Antibody mutations against a nuclear transport factor 2 family protein

The site on this target, a nuclear transport factor 2 family protein from Bacteroidota, posed a mixed chemical problem. Aromatic and aliphatic side chains lay among lysines and glycine-containing loops, so a binder had to cover nonpolar surface while accommodating charges and polar backbone. All structures and changes in binding described here were computed, not measured.

Target sequence: MKQIKQTIEAFVKGGDTNDKELLDKVVHPAYQNIQDGFFKEKGIYVISKTEYLDLVDKKTFGGSPRTIHYESLEQMGNIAIAKVVLESKYLKFFSTIVSVFESDRWLVISNIPIVEIKEPIA

Starting antibody Fv: VH: EVQLVQSGAEVKKPGESLKISCKGSGYTFTNAFIGWVRQMPGKGLEWMGIIVLGFDTIRYSPSFQGQVTISADKSITTAYLQWSSLKASDTAMYYCAREDLNYGAGETLLWGQGTLVTVSS VL: DIVMTQTPLSSPVTLGQPASISCRSSQSLDNDHGGSDLSWLQQRPGQPPRLLIYEASNRASGVPDRFSGSGAGTDFTLKISRVEAEDVGVYYCMQDDDLKWTFGGGTKVEIK

The predicted pose of the binder on its target:
């Protein structure tokens, strides 16, 4: 559980700090980022590890510090599924993050974000 | 590299309509807020409203609600500010400004060059 | 609604001397990430505003190190360690939280 959370938190921090090298260490080669919408286009998009790292490196994705709240974290052997709520300055992310244990380490293999504009504080 | 280019100066009469534009280039348009700011001659900056392009959200300052319309055409990376009936008191410089949703990119707030609107009889 | 109050309204300064500008907000601008949602803008005569400082203390790209920001909560300060001729203009603090922008009234910096 601690190691899984450490991997997820490194994955989030890698995006938040535009750190391609950190992401490369914690993201599985078969990674898929699955989201509804890509920039101004609606529809389901699947983004590979190479594409995701490039988008973060070029500051197209990421760059905002986010807090992490775990809604759930379930481990089934070498697979872990986390549902997290991430919050940045303007955005709230409802993300499903899948990690796998391989070669003595946990790696993030999928991220499924649903993104909303944060509501103003009433 | 990254620019906001606004439409040219306008000279109008009271009662006329007007739509001014703010075109983004060199970056992803949909990862941003586009805000409109009025500066009356010799005065400070006044926030008019914003549009969040990727989420189709528009928010107006209470002082400008119902006075102007903010819109965008994502296909040409352009935001708009529009009056249905101009008043002489609308004479001002109008700026658009862009704020990136990504904090870690450095310069997150970028301003257009301004559009001078003159409304006189 | 947040009110932003700047002092002084005008700051005439001898070239090479320091300038200091204060901004006070009616509510705390501290965010959940350890920073403050306060920016400083510079508007040179005849030009659009330009970002100088974000999150109270971080210089924007290309901003000289003679500009510094400090503060937290409700009280913020912009300092120019040695005013140069190109620093003439009006300086605004700006709150940019919750999808709304609030500007201070501005401080005019000019050379005496």
């Amino acid at each position: 559980m601690k190691q899984i959370k450490q991997t997820i938190e490194a994955f989030v921090k890698g995006g938040d700090t535009n750190d391609k090298e950190l992401l490369d260490k914690v993201v599985h080669p078969a990674y898929q980022n699955i989201q509804d919408g890509f920039f101004k286009e609606k529809g389901i998009y699947v983004i590979s590890k190479t594409e995701y790292l490039d988008l973060v490196d070029k500051k197209t994705f990421g760059g905002s510090p986010r807090t992490i709240h775990y809604e759930s974290l379930e481990q089934m052997g070498n697979i872990a599924i986390a549902k997290v709520v991430l919050e940045s300055k303007y955005l709230k992310f409802f993300s499903t993050i899948v990690s796998v244990f391989e070669s003595d380490r946990w790696l993030v293999i999928s991220n499924i974000p649903i993104v909303e504009i944060k509501e103003p504080i009433a | 590299e990254v620019q906001l280019v606004q439409s040219g100066a306008e000279v109008k009469k009271p009662g006329e309509s007007l739509k001014i534009s703010c075109k983004g280039s060199g970056y992803t348009f949909t990862n941003a807020f586009i805000g409109w700011v009025r500066q009356m001659p010799g005065k400070g900056l006044e926030w008019m409203g914003i549009i969040v392009l990727g989420f189709d959200t528009i928010r107006y300052s209470p002082s400008f609600q119902g006075q102007v319309t903010i819109s965008a055409d994502k296909s040409i990376t352009t935001a708009y500010l529009q009056w249905s009936s101009l008043k002489a008191s609308d004479t001002a410089m109008y700026y658009c400004a862009r704020e990136d949703l990504n904090y870690g990119a450095g310069e997150t707030l970028l301003w257009g060059q301004g559009t001078l609107v003159t409304v006189s009889s | 609604d947040i009110v932003m109050t700047q002092t002084p309204l005008s700051s005439p300064v001898t070239l090479g001397q320091p300038a200091s500008i204060s901004c006070r907000s009616s509510q705390s601008l501290d965010n959940d990430h350890g920073g403050s949602d306060l920016s400083w803008l510079q508007q040179r005569p005849g030009q659009p505003p330009r970002l100088l400082i974000y999150e109270a203390s971080n210089r924007a790209s290309g901003v000289p190190d003679r500009f510094s920001g400090s503060g937290a909560g409700t009280d913020f300060t912009l300092k120019i360690s040695r005013v140069e001729a190109e620093d003439v203009g009006v300086y605004y603090c700006m709150q940019d939280d919750d999808l709304k922008w609030t500007f201070g009234g501005g401080t005019k910096v000019e050379i005496k």

Antibody residues are labelled HC (heavy chain) or LC (light chain), and numbering is sequential along each chain. Each candidate was made from the best design at that point, called the parent.

1. Relative to the starting parent, valine in place of HC Phe55 and glutamate in place of LC Asp96 weakened the predicted association. In CDR-H2, HC Phe55 had rested against target Leu91, Val115, Glu116 and Ile117, while LC Asp96 in CDR-L3 had formed a salt bridge with target Lys89. Valine may have been too small for that surface, but the candidate could not be placed reliably and neither mutation was isolated. Both were dropped.

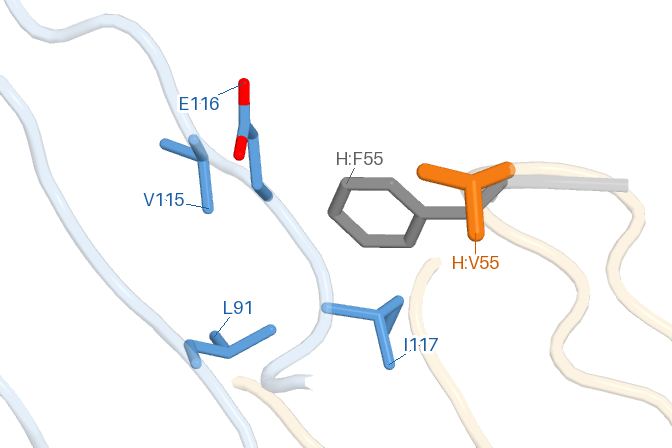
Valine (orange) in place of HC Phe55 (gray), overlaid on the parent's pose beside target Leu91, Val115, Glu116 and Ile117 (blue). These views use one predicted model apiece and draw its polar contacts as dashes; only those that persist from model to model count as bonds in the text.

2. Phenylalanine in place of LC Asp96 and serine in place of LC Asp98 made the modelled interaction neither stronger nor weaker than the parent's. LC Phe96 traded the salt bridge for packing against target Tyr90. Further along CDR-L3, LC Ser98 exchanged contact with target Pro120 for a hydrogen bond to the target Lys118 backbone. Nearby packing also shifted, and gains may have offset losses. The parent stayed.

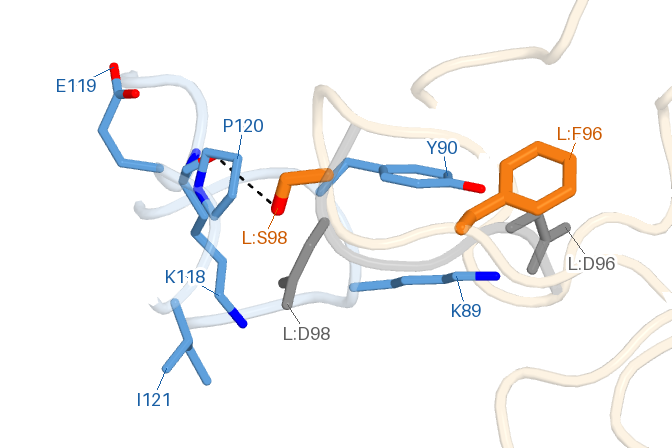
Phenylalanine in place of LC Asp96 and serine in place of LC Asp98, with target Lys89, Tyr90, Lys118 and Pro120.

3. Glutamine in place of HC Gly104 and tryptophan in place of LC Asp97 were predicted to impair binding. The CDR-H3 glycine had only grazed target Gly63 and Ser64, and the CDR-L3 aspartate had no lasting contact. Crowding was plausible, but no dependable pose emerged to show it. Neither mutation was kept.

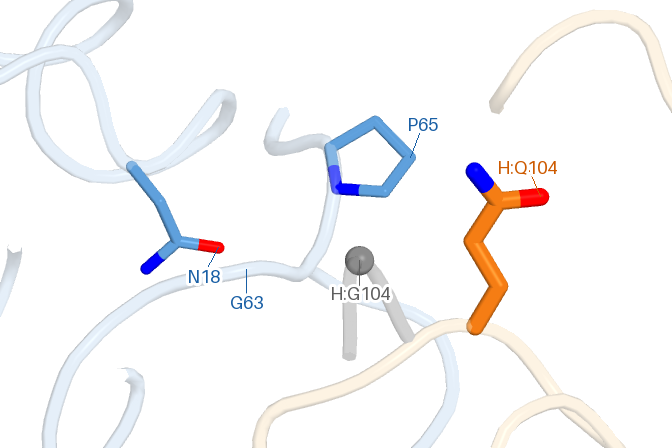
Glutamine in place of HC Gly104, overlaid on the parent's pose beside target Asn18, Gly63 and Pro65.

4. Proline in place of HC Val52 and valine in place of LC Leu99 weakened the computed association. Both original residues, in CDR-H2 and CDR-L3 respectively, had touched target Ile117, and the leucine also met target Tyr90. The candidate's placement was uncertain, so lost nonpolar packing was only a possible cause. The parent was retained.

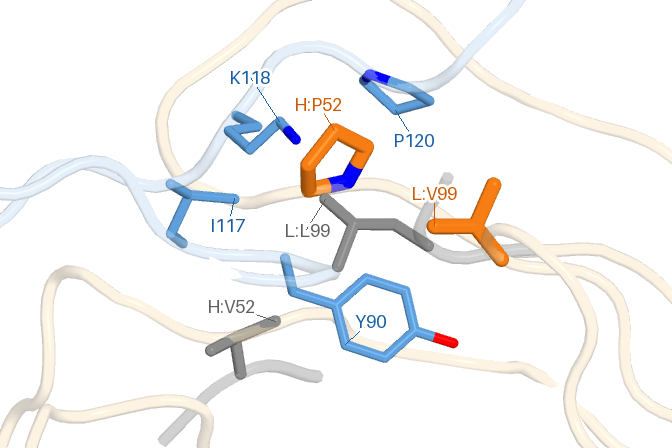
Proline in place of HC Val52 and valine in place of LC Leu99, with target Tyr90 and Ile117.

5. Phenylalanine in place of LC His33 and threonine in place of LC Asp97 made the predicted interaction stronger. In CDR-L1, LC Phe33 kept histidine's contacts with target Pro65 and Arg66 and added target Ser88. LC position 97 had no steady contact before or after. The less polar ring may have suited this surface, although it was not tested alone. Both mutations were carried forward.

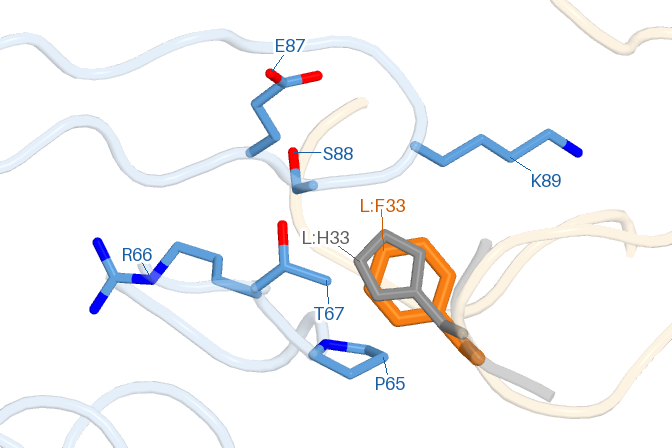
Phenylalanine in place of LC His33, with target Pro65, Arg66 and Ser88.

6. Isoleucine in place of LC Asp32 made no appreciable difference to predicted binding. The CDR-L1 aspartate had brushed target Thr67, whereas isoleucine lay against target Thr67 and Glu87. The contacts did not explain why this added packing brought no gain, and the parent stayed.

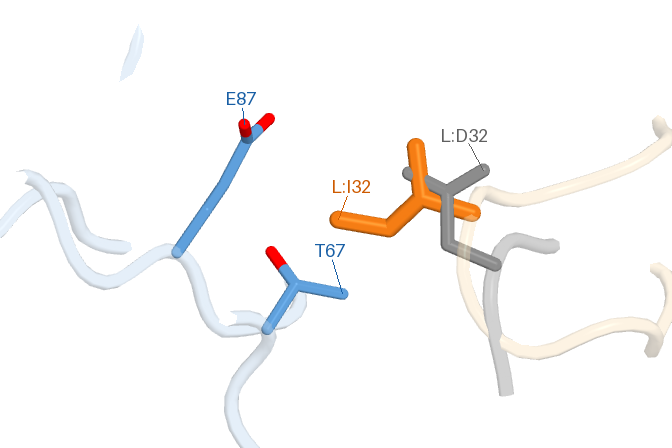
Isoleucine in place of LC Asp32, with target Thr67 and Glu87.

7. Relative to the parent, glutamine in place of HC Tyr103 strengthened the modelled association. The CDR-H3 tyrosine had hydrogen-bonded to the target Lys59 backbone and, through its own backbone, to target Ser64. Glutamine preserved packing against target Lys59 but bonded to target Asn18 and the target Gly62 backbone. Its flexible amide, both donor and acceptor, probably matched these polar loops better. It was kept.

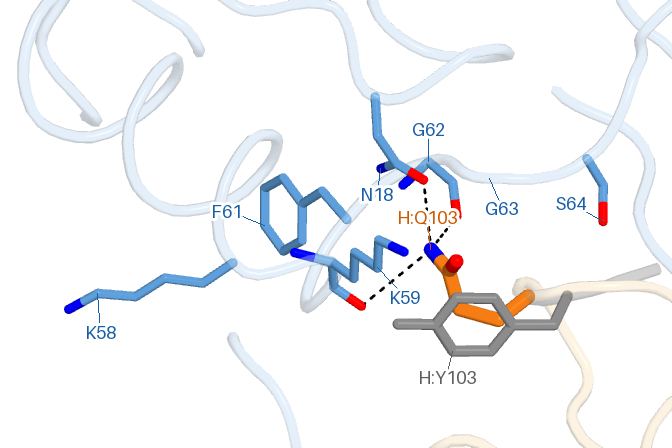
Glutamine in place of HC Tyr103, with target Asn18, Lys59, Gly62 and Ser64.

8. Lysine in place of LC Asp37 made the predicted interaction far weaker. The CDR-L1 aspartate had packed against target Lys89 and formed a salt bridge with it. No reliable pose was obtained, but reversing the charge presumably turned attraction into repulsion. The mutation was discarded.

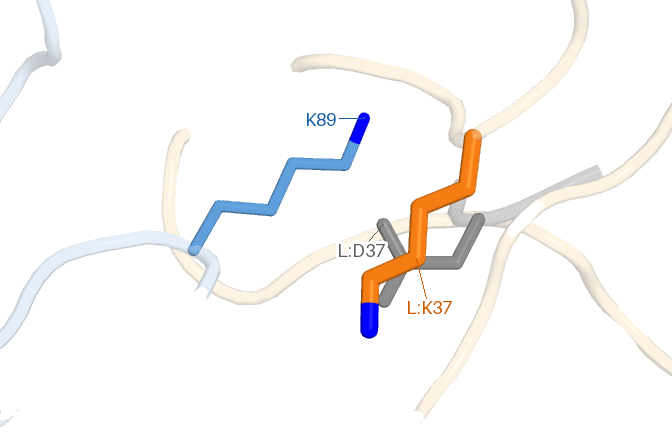
Lysine in place of LC Asp37, with target Lys89.

9. Phenylalanine in place of LC Asp98 was predicted to make little difference to binding. Aspartate had touched target Pro120 and Ile121, bonding to the latter's backbone, while the ring lay along target Lys118, Glu119 and Pro120. Elsewhere, LC Asp96 gained a hydrogen bond to target Tyr90 and HC Ala105 lost packing against target Lys89. The exchange appeared even, and the parent remained.

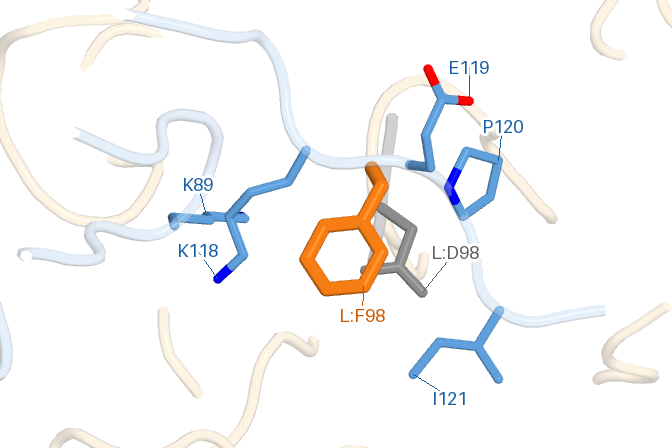
Phenylalanine in place of LC Asp98, with target Lys118 through Ile121.

10. Isoleucine in place of HC Thr28 and glutamine in place of HC Asn102 strengthened the computed association. In CDR-H1, a glancing contact with target Phe39 gave way to packing against target Thr60. In CDR-H3, HC Gln102 retained the backbone hydrogen bonds to target Ser64, bonded to the target Gly62 backbone and reached target Leu91, although HC Ala105 lost packing against target Lys89. Either larger side chain could have helped, and both were carried forward.

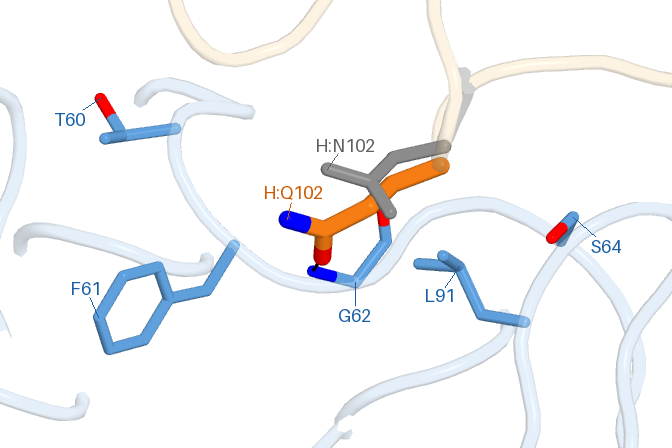
Glutamine in place of HC Asn102, with target Gly62, Ser64 and Leu91.

11. Methionine in place of HC Phe55 and histidine in place of HC Gln103 made the modelled interaction far weaker. Methionine still met target Val115 and Ile117 but lost target Leu91 and Glu116. Histidine touched target Gly63 without glutamine's bonds to the target Lys59 and Gly62 backbone. Backbone pairing of HC Gln102 with target Ser64, and HC Gly104 with target Gly63, also disappeared. Disturbing both patches may explain the large loss. The parent stayed.

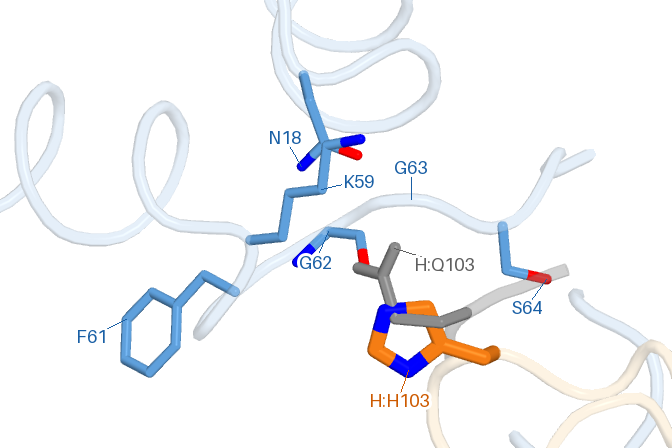
Histidine in place of HC Gln103, with target Lys59, Gly62, Gly63 and Ser64.

12. Phenylalanine in place of HC Thr57 and glutamate in place of LC Asp96 were predicted to impair binding. The CDR-H2 threonine had touched target Ile117, but phenylalanine found no steady partner. LC Glu96 kept the salt bridge to target Lys89 and bonded to target Tyr90, yet lacked aspartate's backbone hydrogen bonds to both. These losses apparently outweighed a new salt bridge between HC Glu99 and target Lys89. Neither mutation was kept.

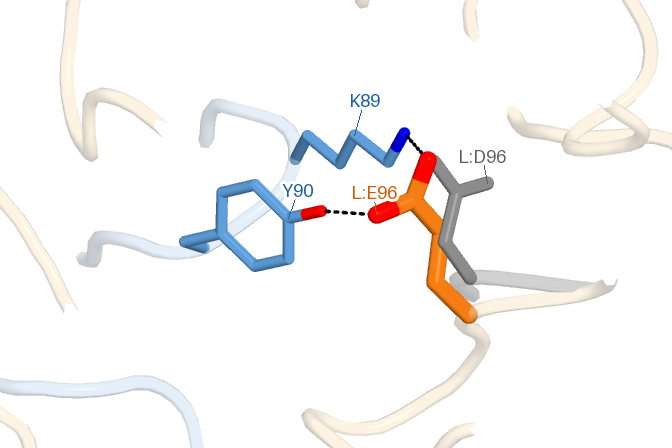
Glutamate in place of LC Asp96, with target Lys89 and Tyr90.

13. Relative to the parent, proline in place of HC Leu53 and tyrosine in place of HC Gly54 strengthened the predicted association. Neither CDR-H2 position had engaged the target steadily. HC Tyr54 now covered target Gly37, Phe38, Phe39 and Lys42 and hydrogen-bonded to the target Phe38 backbone. The ring plausibly suited this aromatic loop, while HC Pro53, still without lasting contact, may have shaped CDR-H2. The pair was carried forward.

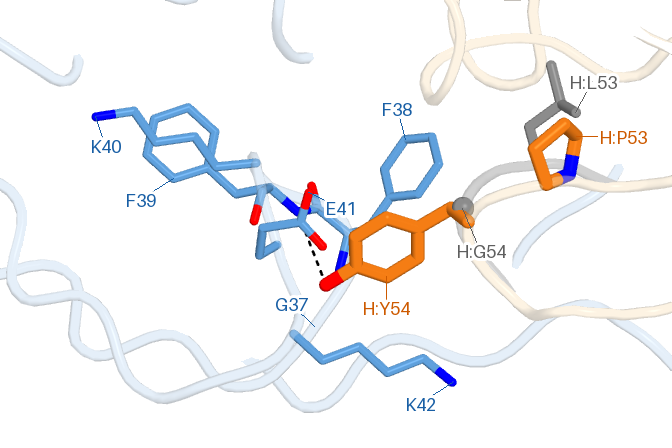
Proline in place of HC Leu53 and tyrosine in place of HC Gly54, with target Gly37 through Lys42.

14. Glycine in place of HC Asn31 and arginine in place of HC Glu99 made the computed interaction weaker. In CDR-H1, glycine gave up a hydrogen bond to the target Thr60 backbone and only skimmed target Phe39, while HC Ile28 lost its packing. In CDR-H3, HC Arg99 lay against target Tyr90 without glutamate's hydrogen bond and brought positive charge near target Lys89. Repulsion may have contributed, and new contacts elsewhere did not compensate. The parent remained.

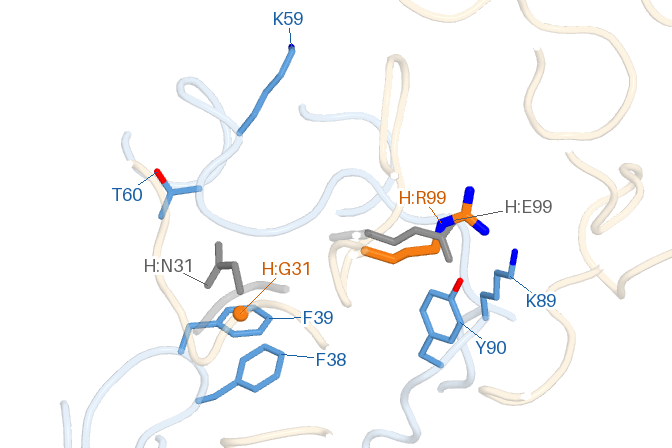
Glycine in place of HC Asn31 and arginine in place of HC Glu99, with target Phe39, Thr60, Lys89 and Tyr90.

15. Tyrosine in place of HC Gln103, a reversion, impaired predicted binding. It kept the contacts with target Lys59 and touched target Gly63, but lost the hydrogen bonds to target Asn18 and Gly62. As in the histidine candidate, HC Gln102 and HC Gly104 lost their backbone pairing with the target, suggesting that a ring here disturbed the fit between the loops. Glutamine was retained.

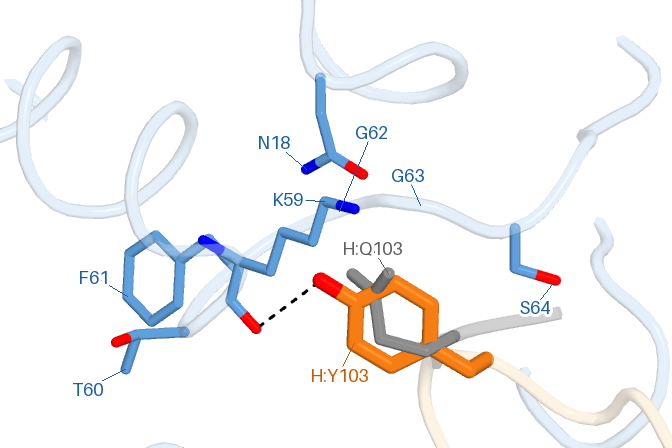
Tyrosine in place of HC Gln103, with target Asn18, Lys59, Gly62 and Gly63.

16. Phenylalanine in place of HC Leu101 and tyrosine in place of HC Ala105 greatly weakened the modelled association. HC Phe101 still met target Tyr90 and Leu91 but lost target Phe38. HC Tyr105 rested on target Pro65, whereas alanine had grazed target Lys89. HC Gln102 and HC Gln103 lost hydrogen bonds to the target backbone at Gly62 and Lys59 respectively, so the added bulk probably displaced CDR-H3. Both mutations were dropped.

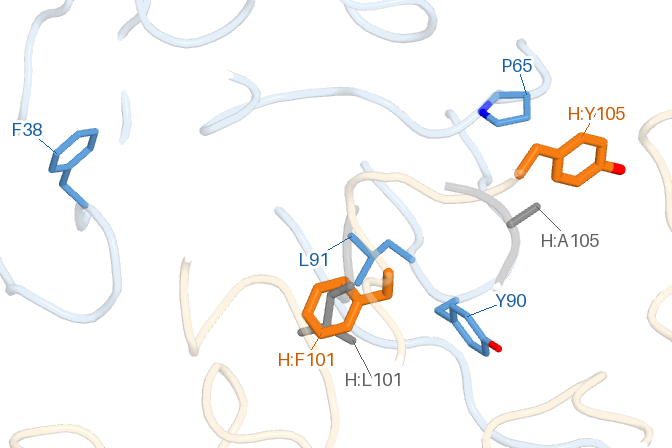
Phenylalanine in place of HC Leu101 and tyrosine in place of HC Ala105, with target Phe38, Pro65, Tyr90 and Leu91.

Candidate 13 was the best design overall, with predicted binding far better than at the start and a confidently modelled interface. It carried HC Ile28, Pro53, Tyr54, Gln102 and Gln103, together with LC Phe33 and Thr97.

Final sequence: VH: EVQLVQSGAEVKKPGESLKISCKGSGYIFTNAFIGWVRQMPGKGLEWMGIIVPYFDTIRYSPSFQGQVTISADKSITTAYLQWSSLKASDTAMYYCAREDLQQGAGETLLWGQGTLVTVSS VL: DIVMTQTPLSSPVTLGQPASISCRSSQSLDNDFGGSDLSWLQQRPGQPPRLLIYEASNRASGVPDRFSGSGAGTDFTLKISRVEAEDVGVYYCMQDTDLKWTFGGGTKVEIK

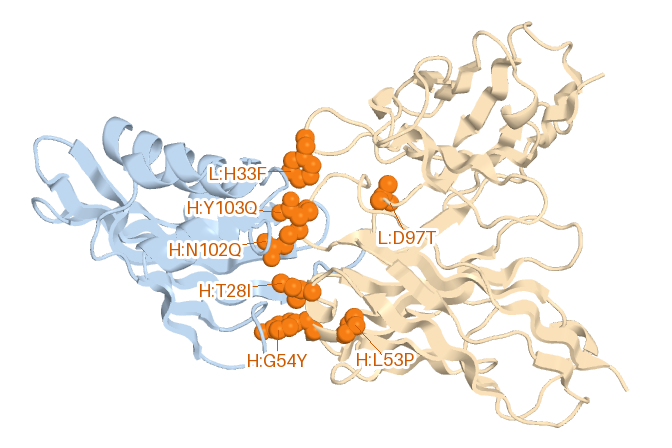
The final complex, with the target pale blue, the antibody pale orange and side chains that differ from the start as orange spheres.

The predictions favored a binder that matched each patch separately. Aromatic rings suited HC 54 against target Phe38 and Phe39, HC 55 against target Leu91 and Val115 through Ile117, and LC 33 against target Pro65. Leucines at HC 101 and LC 99 packed around target Tyr90. The target loop from Lys59 to Ser64 was best served by hydrogen bonds from glutamines at HC 102 and 103, followed by glycine at HC 104. Near target Lys89, the predictions favored acidic residues, most clearly LC Asp37, while LC Asp96 was replaceable in one pairing.

They disfavored positive charge near target Lys89, rings at HC 103, extra bulk at HC 101, 104 and 105, and smaller side chains at HC 55 or LC 99. Added nonpolar contact at LC 32 or 98 brought no predicted gain. The preferences for HC Gln103 and LC Asp37 rested on single mutations, while the others came from paired mutations and modelled contacts and were less certain.